# Designing a nanobody against UPF0235 protein ENW27_10730

The target was UPF0235 protein ENW27_10730 from Planctomycetota.

Target sequence: MNPPADHSEGCVLELKVHAGARRNEVRWESDERVKVWVTQAPEKGKANQAVLEILAKSLGVRPSQLEIVSGQTSPHKRILVRGLNAREVAQRLKAGAHTDPKTG

Starting nanobody, numbered sequentially along the chain: QVQLQESGGGLVQPGGSLRLSCAASGSISSINGMGWYRQAPGKQREPVAISYNGRTTLYAEPVKGRFTISRDNAQNKVYLQMNSLKPEDTAVYYCWLEDGYGLRESWGQGTQVTVSS

The predicted pose of the binder on its target:
């Protein structure tokens, strides 16, 4: 898994999604791996939308600033984060690893 | 296994143009994205232009407006039109491909672009 990479519109973040979890969580792990847990089922659309919402909350951006550019039907995803560079994304995820005990 | 073959590199004067081409062959089940990275001497390899299937096209800031990426999906090719070249664009340019089942990447062997008067 690659660290976030800068682009003209922001950066691309690689992550692993665990759907159907007991709680929502975003975690920056020690090998620059980002994992996201969502309580929604793994069905296309439900888990993906939940991933965008919790990631946006963790990064302090709107969900509309996030786009899944790879892995629409895979737990391994690449997400374009518009408006933040790779350093900012890493900083926010490391400092603010979020556990959201209630998601609906 | 996917093989990537670049072409079109060379020596060009500042202000000139080059067009890079890359053809993918081998065991290709699906392609999610193709694009170009570059590595200048003493620097890390960096993305230049990436074309994902979802219509998302990303450019590195220093090349935006000067470089244009395009794809021929029927032939599994990607191109980089490089206009208004500057000495700072001197690097080895690598073709990049991601398959559609995961974050698996394939890389070309690279083509040298040198911008010098």
């Amino acid at each position: 898994m690659n660290p976030p990479a800068d682009h003209s519109e922001g950066c691309v973040l690689e992550l692993k999604v665990h759907a159907g979890a007991r709680r929502n969580e975003v975690r920056w792990e020690s090998d620059e791996r980002v994992k996201v847990w969502v309580t929604q089922a793994p069905e296309k659309g439900k888990a993906n939308q939940a991933v965008l919402e919790i990631l946006a909350k963790s990064l302090g951006v709107r969900p509309s600033q996030l786009e899944i550019v790879s892995g629409q039907t895979s737990p391994h995803k690449r997400i374009l984060v518009r408006g933040l560079n790779a350093r900012e994304v890493a900083q926010r995820l490391k400092a603010g690893a979020h556990t959201d005990p209630k998601t609906g | 296994q996917v093989q990537l073959q670049e072409s079109g590199g060379g020596l060009v004067q500042p202000g000139g143009s080059l067009r890079l081409s890359c053809a993918a062959s081998g065991s290709i089940s699906s392609i999610n994205g193709m694009g170009w990275y570059r590595q200048a001497p003493g620097k890390q390899r960096e993305p230049v232009a990436i074309s994902y299937n979802g219509r998302t096209t990303l450019y590195a800031e220093p090349v935006k407006g000067r470089f244009t990426i395009s794809r021929d999906n029927a032939q599994n090719k990607v191109y980089l039109q490089m206009n208004s070249l500057k000495p700072e664009d001197t690097a080895v340019y690598y073709c990049w491909l991601e398959d559609g089942y995961g974050l698996r990447e394939s890389w070309g062997q690279g083509t040298q672009v040198t911008v010098s008067s």

Every structure and binding effect described here was computed, and none was measured.

## CDR2 and the base of CDR3

Trial 1 made the mutation T56K in the binder's CDR2, and the result was a predicted loss. It replaced a short hydroxyl-bearing side chain with a long, positively charged one. Neither the starting design nor the variant could be placed reliably on the target, so the loss could not be traced to any contact. The starting design remained the template, meaning the best design so far and the one on which the next mutation was made.

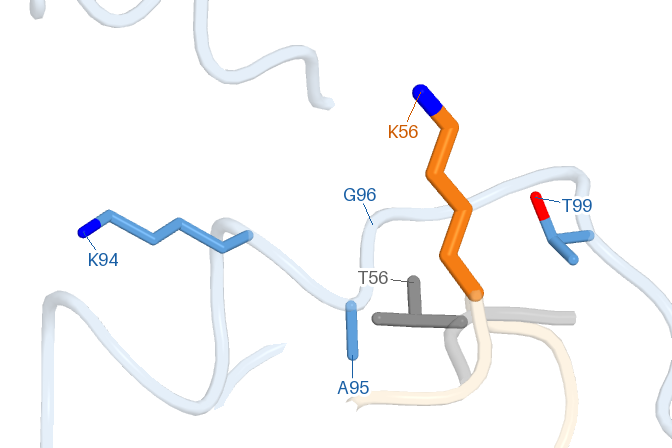
T56K near target residues K94, A95, G96 and T99, with the old side chain in gray, the new one in orange and the target's residues in blue. Here and below, any dashes link polar atoms that lie close in one sampled model; the text follows the consensus of the predictions, so the two can differ.

In trial 2, Y59L, also in CDR2, was predicted to impair binding. Leucine kept some hydrophobic bulk but gave up the aromatic ring and hydroxyl of tyrosine. The binding mode was uncertain both before and after, leaving no way to tell which feature mattered. The template kept Y59.

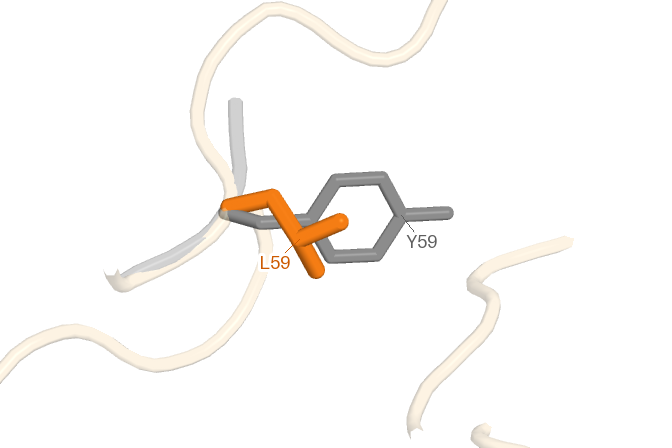
Y59L in the binder, with no target residue near enough to be drawn.

Trial 3 tested W96F at the base of CDR3, which was predicted to be damaging. Phenylalanine is aromatic like tryptophan, but it offers a smaller face and has no ring NH to donate a hydrogen bond. Without a dependable model of either complex, the cause stayed open, and W96 was retained.

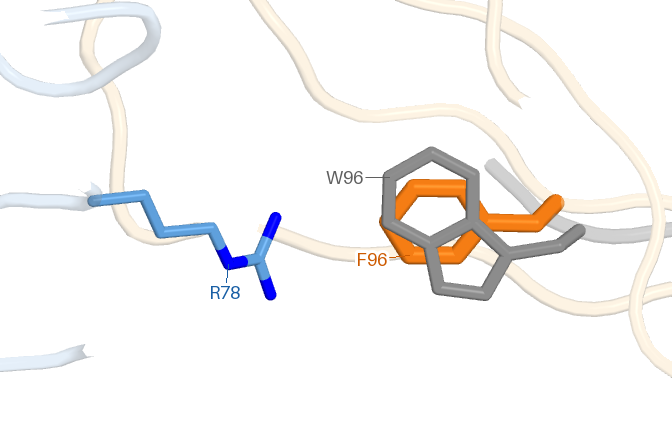
W96F shown with the target's R78.

Trial 4 returned to CDR2 with T56S and gave a predicted loss. Serine preserved the hydroxyl and removed only a methyl group. Both lysine and serine lack threonine's branch at the beta carbon, so that shape may have been useful here, although no trustworthy contacts were available to support the idea. The template was unchanged.

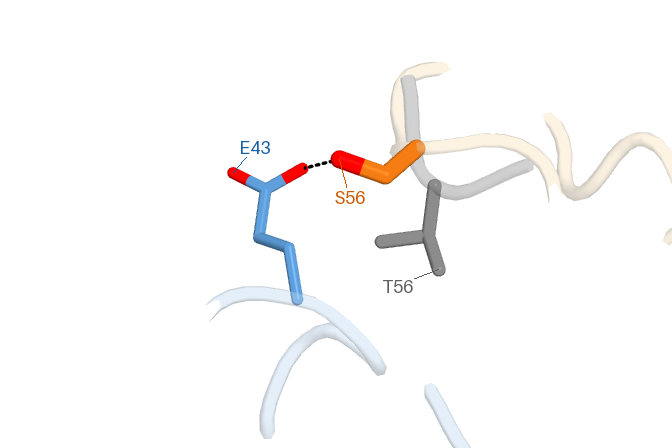
T56S shown with the target's E43.

## The middle of CDR3

Trial 5 introduced Y101H, which was predicted to improve binding. The variant had a credible position on the target, which the starting design had lacked. The binder's H101 itself only grazed the target's G71 and S74, both in a loop. A smaller, more polar ring may have let CDR3 settle beside that loop, but such light contact did not account for the gain by itself. This variant became the template, and its contacts provided a basis for interpreting further mutations.

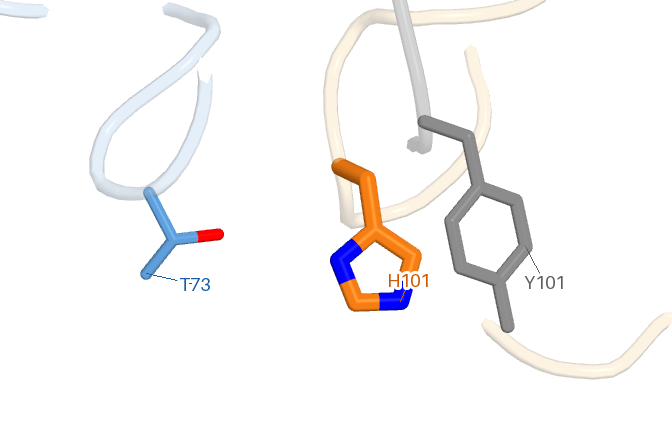
Y101H shown with the target's T73.

G102T, one position along in trial 6, produced a large predicted loss. In the template, the binder's G102 lay in faint contact with the target's S70 and G71, and with threonine the complex no longer had a well-defined arrangement. Threonine branches right next to the backbone, so it may have crowded this spot or restricted the shape of the loop. One substitution could not show whether all side chains were unwelcome or only this one. The mutation was discarded.

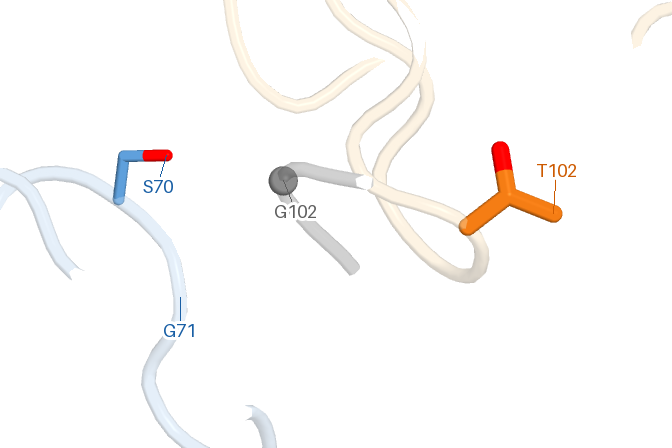
G102T shown with the target's S70 and G71.

## The CDR2 face

In trial 7, L58F was predicted to be highly damaging. The binder's L58 had rested against two target residues, H7 in the N-terminal loop and L80 on a strand, linking parts of the target that are far apart in sequence. With phenylalanine, the binder could no longer be positioned reliably. The ring was still hydrophobic, which suggested a problem of shape, since a flat, rigid group cannot fill a space as a branched aliphatic one does. L58 stayed.

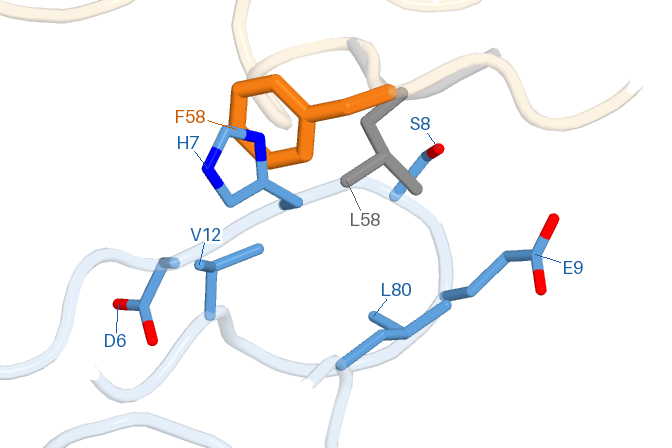
L58F among target residues D6, H7, S8, E9, V12 and L80.

Trial 8 put tryptophan at the same position, and L58W was predicted to impair binding severely. The packing that leucine had made with the target's H7 and L80 again gave way to an uncertain binding mode. The result was consistent with a site too confined for a large aromatic ring, and the template kept its leucine.

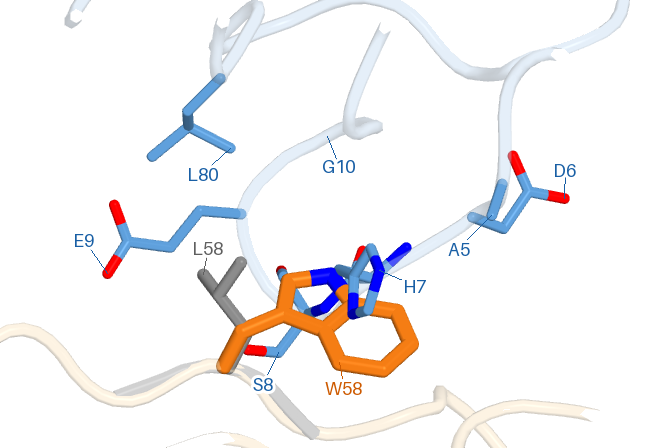
L58W beside the target's A5 to G10 segment and L80.

For trial 9, the neighbouring mutation T57Q brought a predicted loss. The binder's T57 had only brushed the target's S8 and E9, yet the glutamine variant had no dependable placement. Those marginal contacts explained little. Threonine favors extended backbone conformations, so it may have helped to hold this stretch of CDR2 in shape. It remained in the template.

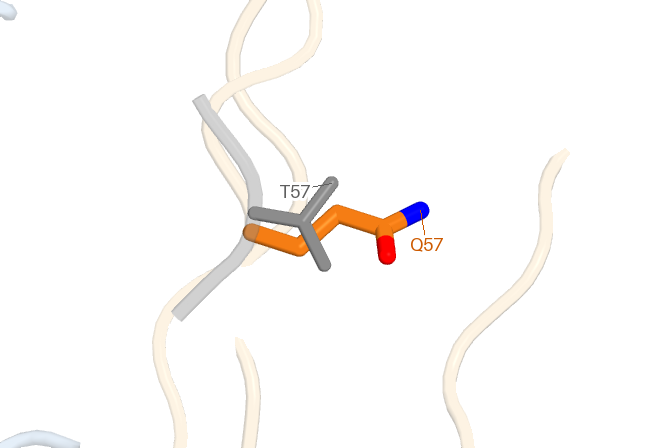
T57Q in the binder, with no target residue close enough to appear.

Trial 10 shortened a side chain with L58A, and the predicted loss was large. A lone methyl group would be unlikely to reach both the target's H7 and L80 as leucine had, and the modelled complex became unreliable. Taken with the aromatic variants, this suggested that position 58 needed enough bulk to fill its space, in a shape that fitted. Alanine was not adopted.

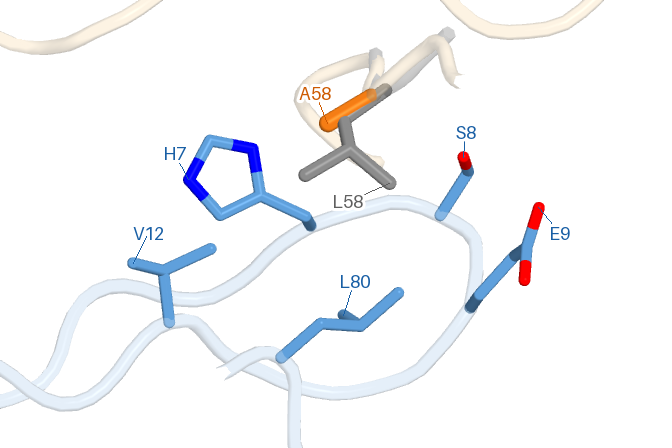
L58A among target residues H7, S8, E9, V12 and L80.

Trial 11 combined Y52N and Y59N, and the pair was predicted to be very damaging. The binder's Y52 had lain against V69 on a target strand. Its Y59 had formed hydrogen bonds with the target's S8 through its backbone, including one between the two main chains. The double variant had no clear binding mode.

Asparagine at position 52 would offer much less nonpolar surface to the valine. At position 59 it could in principle make the same backbone bonds, although losing the ring might disturb the local structure that presented them. Because the mutations came together, the loss could not be assigned to either, and both tyrosines were kept.

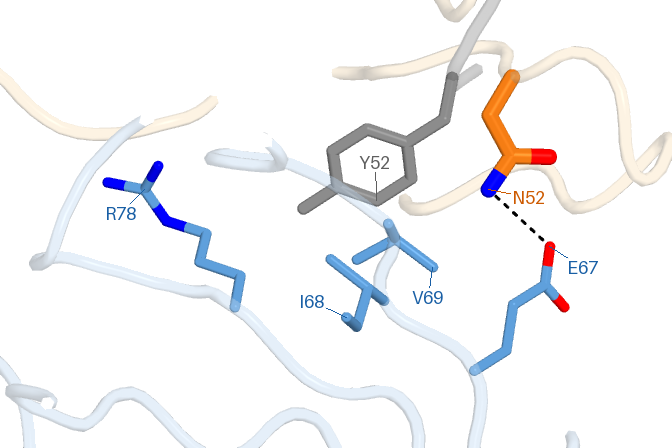
Y52N shown with target residues E67, I68, V69 and R78.

With I50F, trial 12 gave a large predicted loss. The binder's I50 had made only slight contact with the target's H7, and the phenylalanine variant could not be docked with any certainty. Since L58 also met H7, a ring at position 50 may have crowded that shared patch. A light contact evidently did not guarantee room for a bigger residue. The template retained I50.

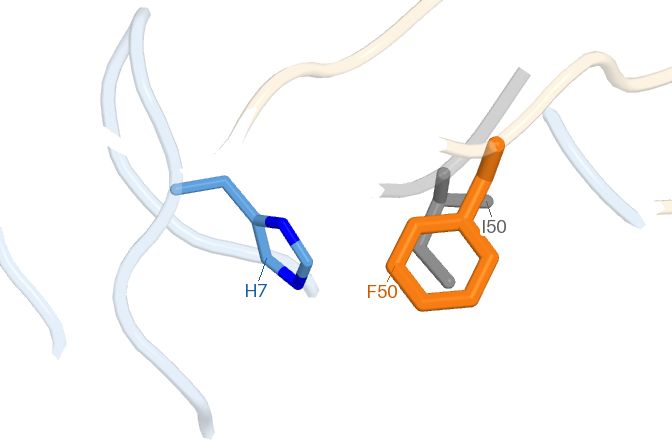
I50F shown with the target's H7.

## CDR3 and CDR2 along the target's strands

Trial 13 made G102D in CDR3, a mutation predicted to be advantageous. Where glycine had merely skimmed the target's S70 and G71, aspartate formed a hydrogen bond with the target's S74. A short carboxylate is a good acceptor for a serine hydroxyl. Position 102 could therefore take a side chain, and the earlier predicted loss with threonine probably reflected its branching or its different polar group.

Other contacts shifted too. The binder's N32, in CDR1, lost a hydrogen bond to the backbone of the target's V69 and came to rest against the target's S70, while the binder's Y52 gained packing with the target's S70 and R78. The benefit may have included this wider adjustment. G102D joined Y101H in the template.

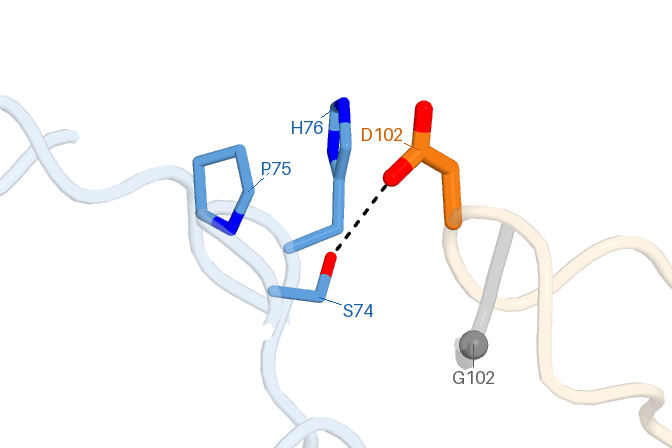
G102D beside target residues S74, P75 and H76.

In trial 14, L58K in CDR2 was predicted to impair binding greatly. Leucine's contacts with the target's H7 and L80 were again replaced by an ill-defined complex. Lysine has a long aliphatic stem, but it is unbranched and ends in a charge that is costly to bury against a leucine. Aromatic, small and charged replacements had now all fared badly, pointing to a need for both the shape and the hydrophobicity of L58, which stayed in place.

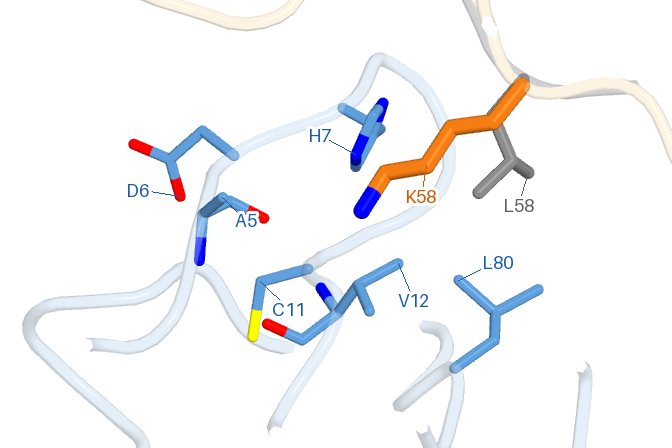
L58K among target residues A5, D6, H7, C11, V12 and L80.

Trial 15 trimmed one methylene from a CDR3 side chain with E98D and yielded a predicted gain. The binder's E98 had made a hydrogen bond with the target's S70 and a salt bridge with R78, and had also packed against that arginine. Aspartate kept both polar interactions and gave up the packing.

Nearby, the binder's N32 recovered its hydrogen bond to the backbone of the target's V69 and added one to the target's S70. The binder's D102 gained a backbone hydrogen bond to the target's S74, while Y52 lost its packing with the target's S70 and R78. The shorter acid plausibly let the binder sit so that more hydrogen bonds could form, outweighing the lost packing. E98D was carried forward.

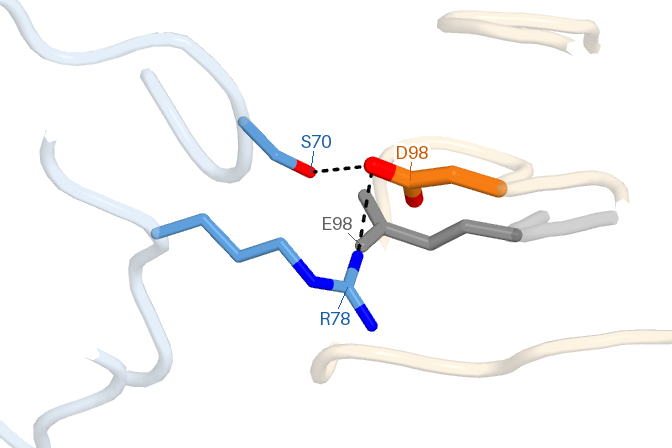
E98D shown with the target's S70 and R78.

Trial 16 paired T56V in CDR2 with R104S in CDR3, and together they were predicted to improve binding. The binder's T56 had formed a hydrogen bond with the target's E67, whereas valine, similar in shape but entirely nonpolar, packed against the target's V69. It also preserved the beta branch that lysine and serine had removed in the starting design.

The binder's R104 had made no consistent contact with the target, and serine lightly touched the target's R78. Removing a positive charge near that arginine may have eased repulsion. Either mutation, or both, could have supplied the gain, and both entered the template.

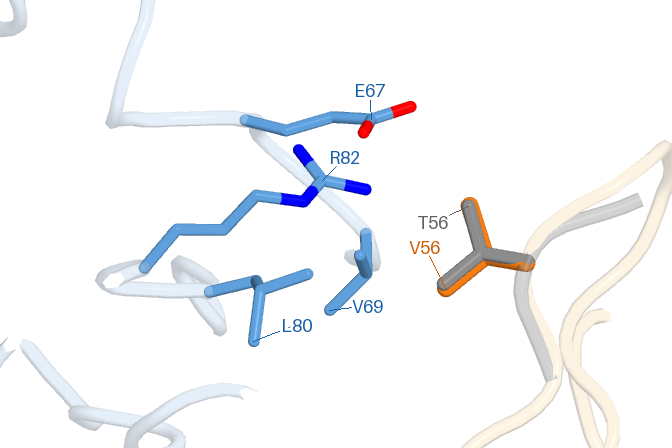
T56V shown with target residues E67, V69, L80 and R82.

L103A, in CDR3, led to a large predicted loss in trial 17. The binder's L103 had nestled against the target's M1, E14, H76, K77 and R78. Although several of these are charged, their side chains have nonpolar stretches against which a leucine can pack. Alanine kept the backbone hydrogen bond to R78, but of that packing only the contact with H76 survived.

Elsewhere, the binder's V56 lost contact with the target's V69, and the binder's K64 came against the target's S8. These shifts suggested that the leucine had helped to anchor the whole nanobody, and that its backbone bond was not enough. The template kept L103.

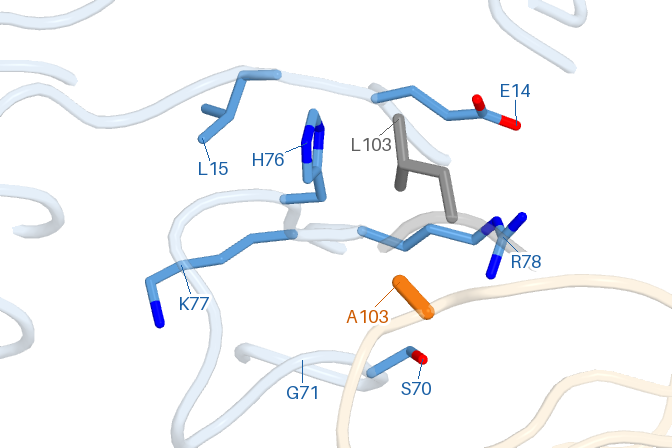
L103A among target residues E14, L15, S70, G71, H76, K77 and R78.

## The interface as a whole

The best design was the template from trial 16, carrying T56V, E98D, Y101H, G102D and R104S. It showed a large predicted gain over the starting nanobody, and its interface was modelled with confidence.

Final sequence: QVQLQESGGGLVQPGGSLRLSCAASGSISSINGMGWYRQAPGKQREPVAISYNGRVTLYAEPVKGRFTISRDNAQNKVYLQMNSLKPEDTAVYYCWLDDGHDLSESWGQGTQVTVSS

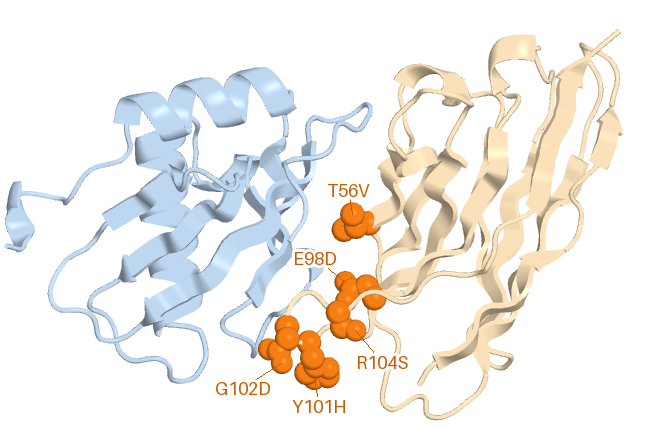
The final complex, with the target in pale blue, the binder in pale orange and the side chains that differ from the start as orange spheres.

The predictions favored two aliphatic anchors on the binder. L58 bridged the target's H7 and L80, supported by the binder's P47 and I50 against H7, while L103 fitted among the target's M1, E14, H76, K77 and R78. Between them, the binder's Y52 and V56 offered nonpolar surface to the target's V69.

Around these anchors, the predictions favored short acids and well-placed hydrogen bonds. The binder's D98 engaged the target's S70 and R78, and D102 engaged S74. The target's R78 also packed against the binder's W96 and formed a salt bridge with E105, although that glutamate lay close to the like charge of the target's E14. The binder's N32 bonded to the target's V69 and S70, and backbone bonds joined the binder's Y59 to the target's S8 and G100 to G71. Histidine was preferred to tyrosine at binder position 101, for reasons the contacts left unclear.

The mutations to avoid, on these predictions, were those that shrank either leucine anchor, put an aromatic ring or a lysine at binder position 58, or introduced phenylalanine at 50, glutamine at 57 or threonine at 102. Replacing both CDR2 tyrosines with asparagine was also strongly disfavored. Overall, the modelled target preferred snugly fitting leucines on its strands and N-terminal segment, with short carboxylates reaching its S70, S74 and R78.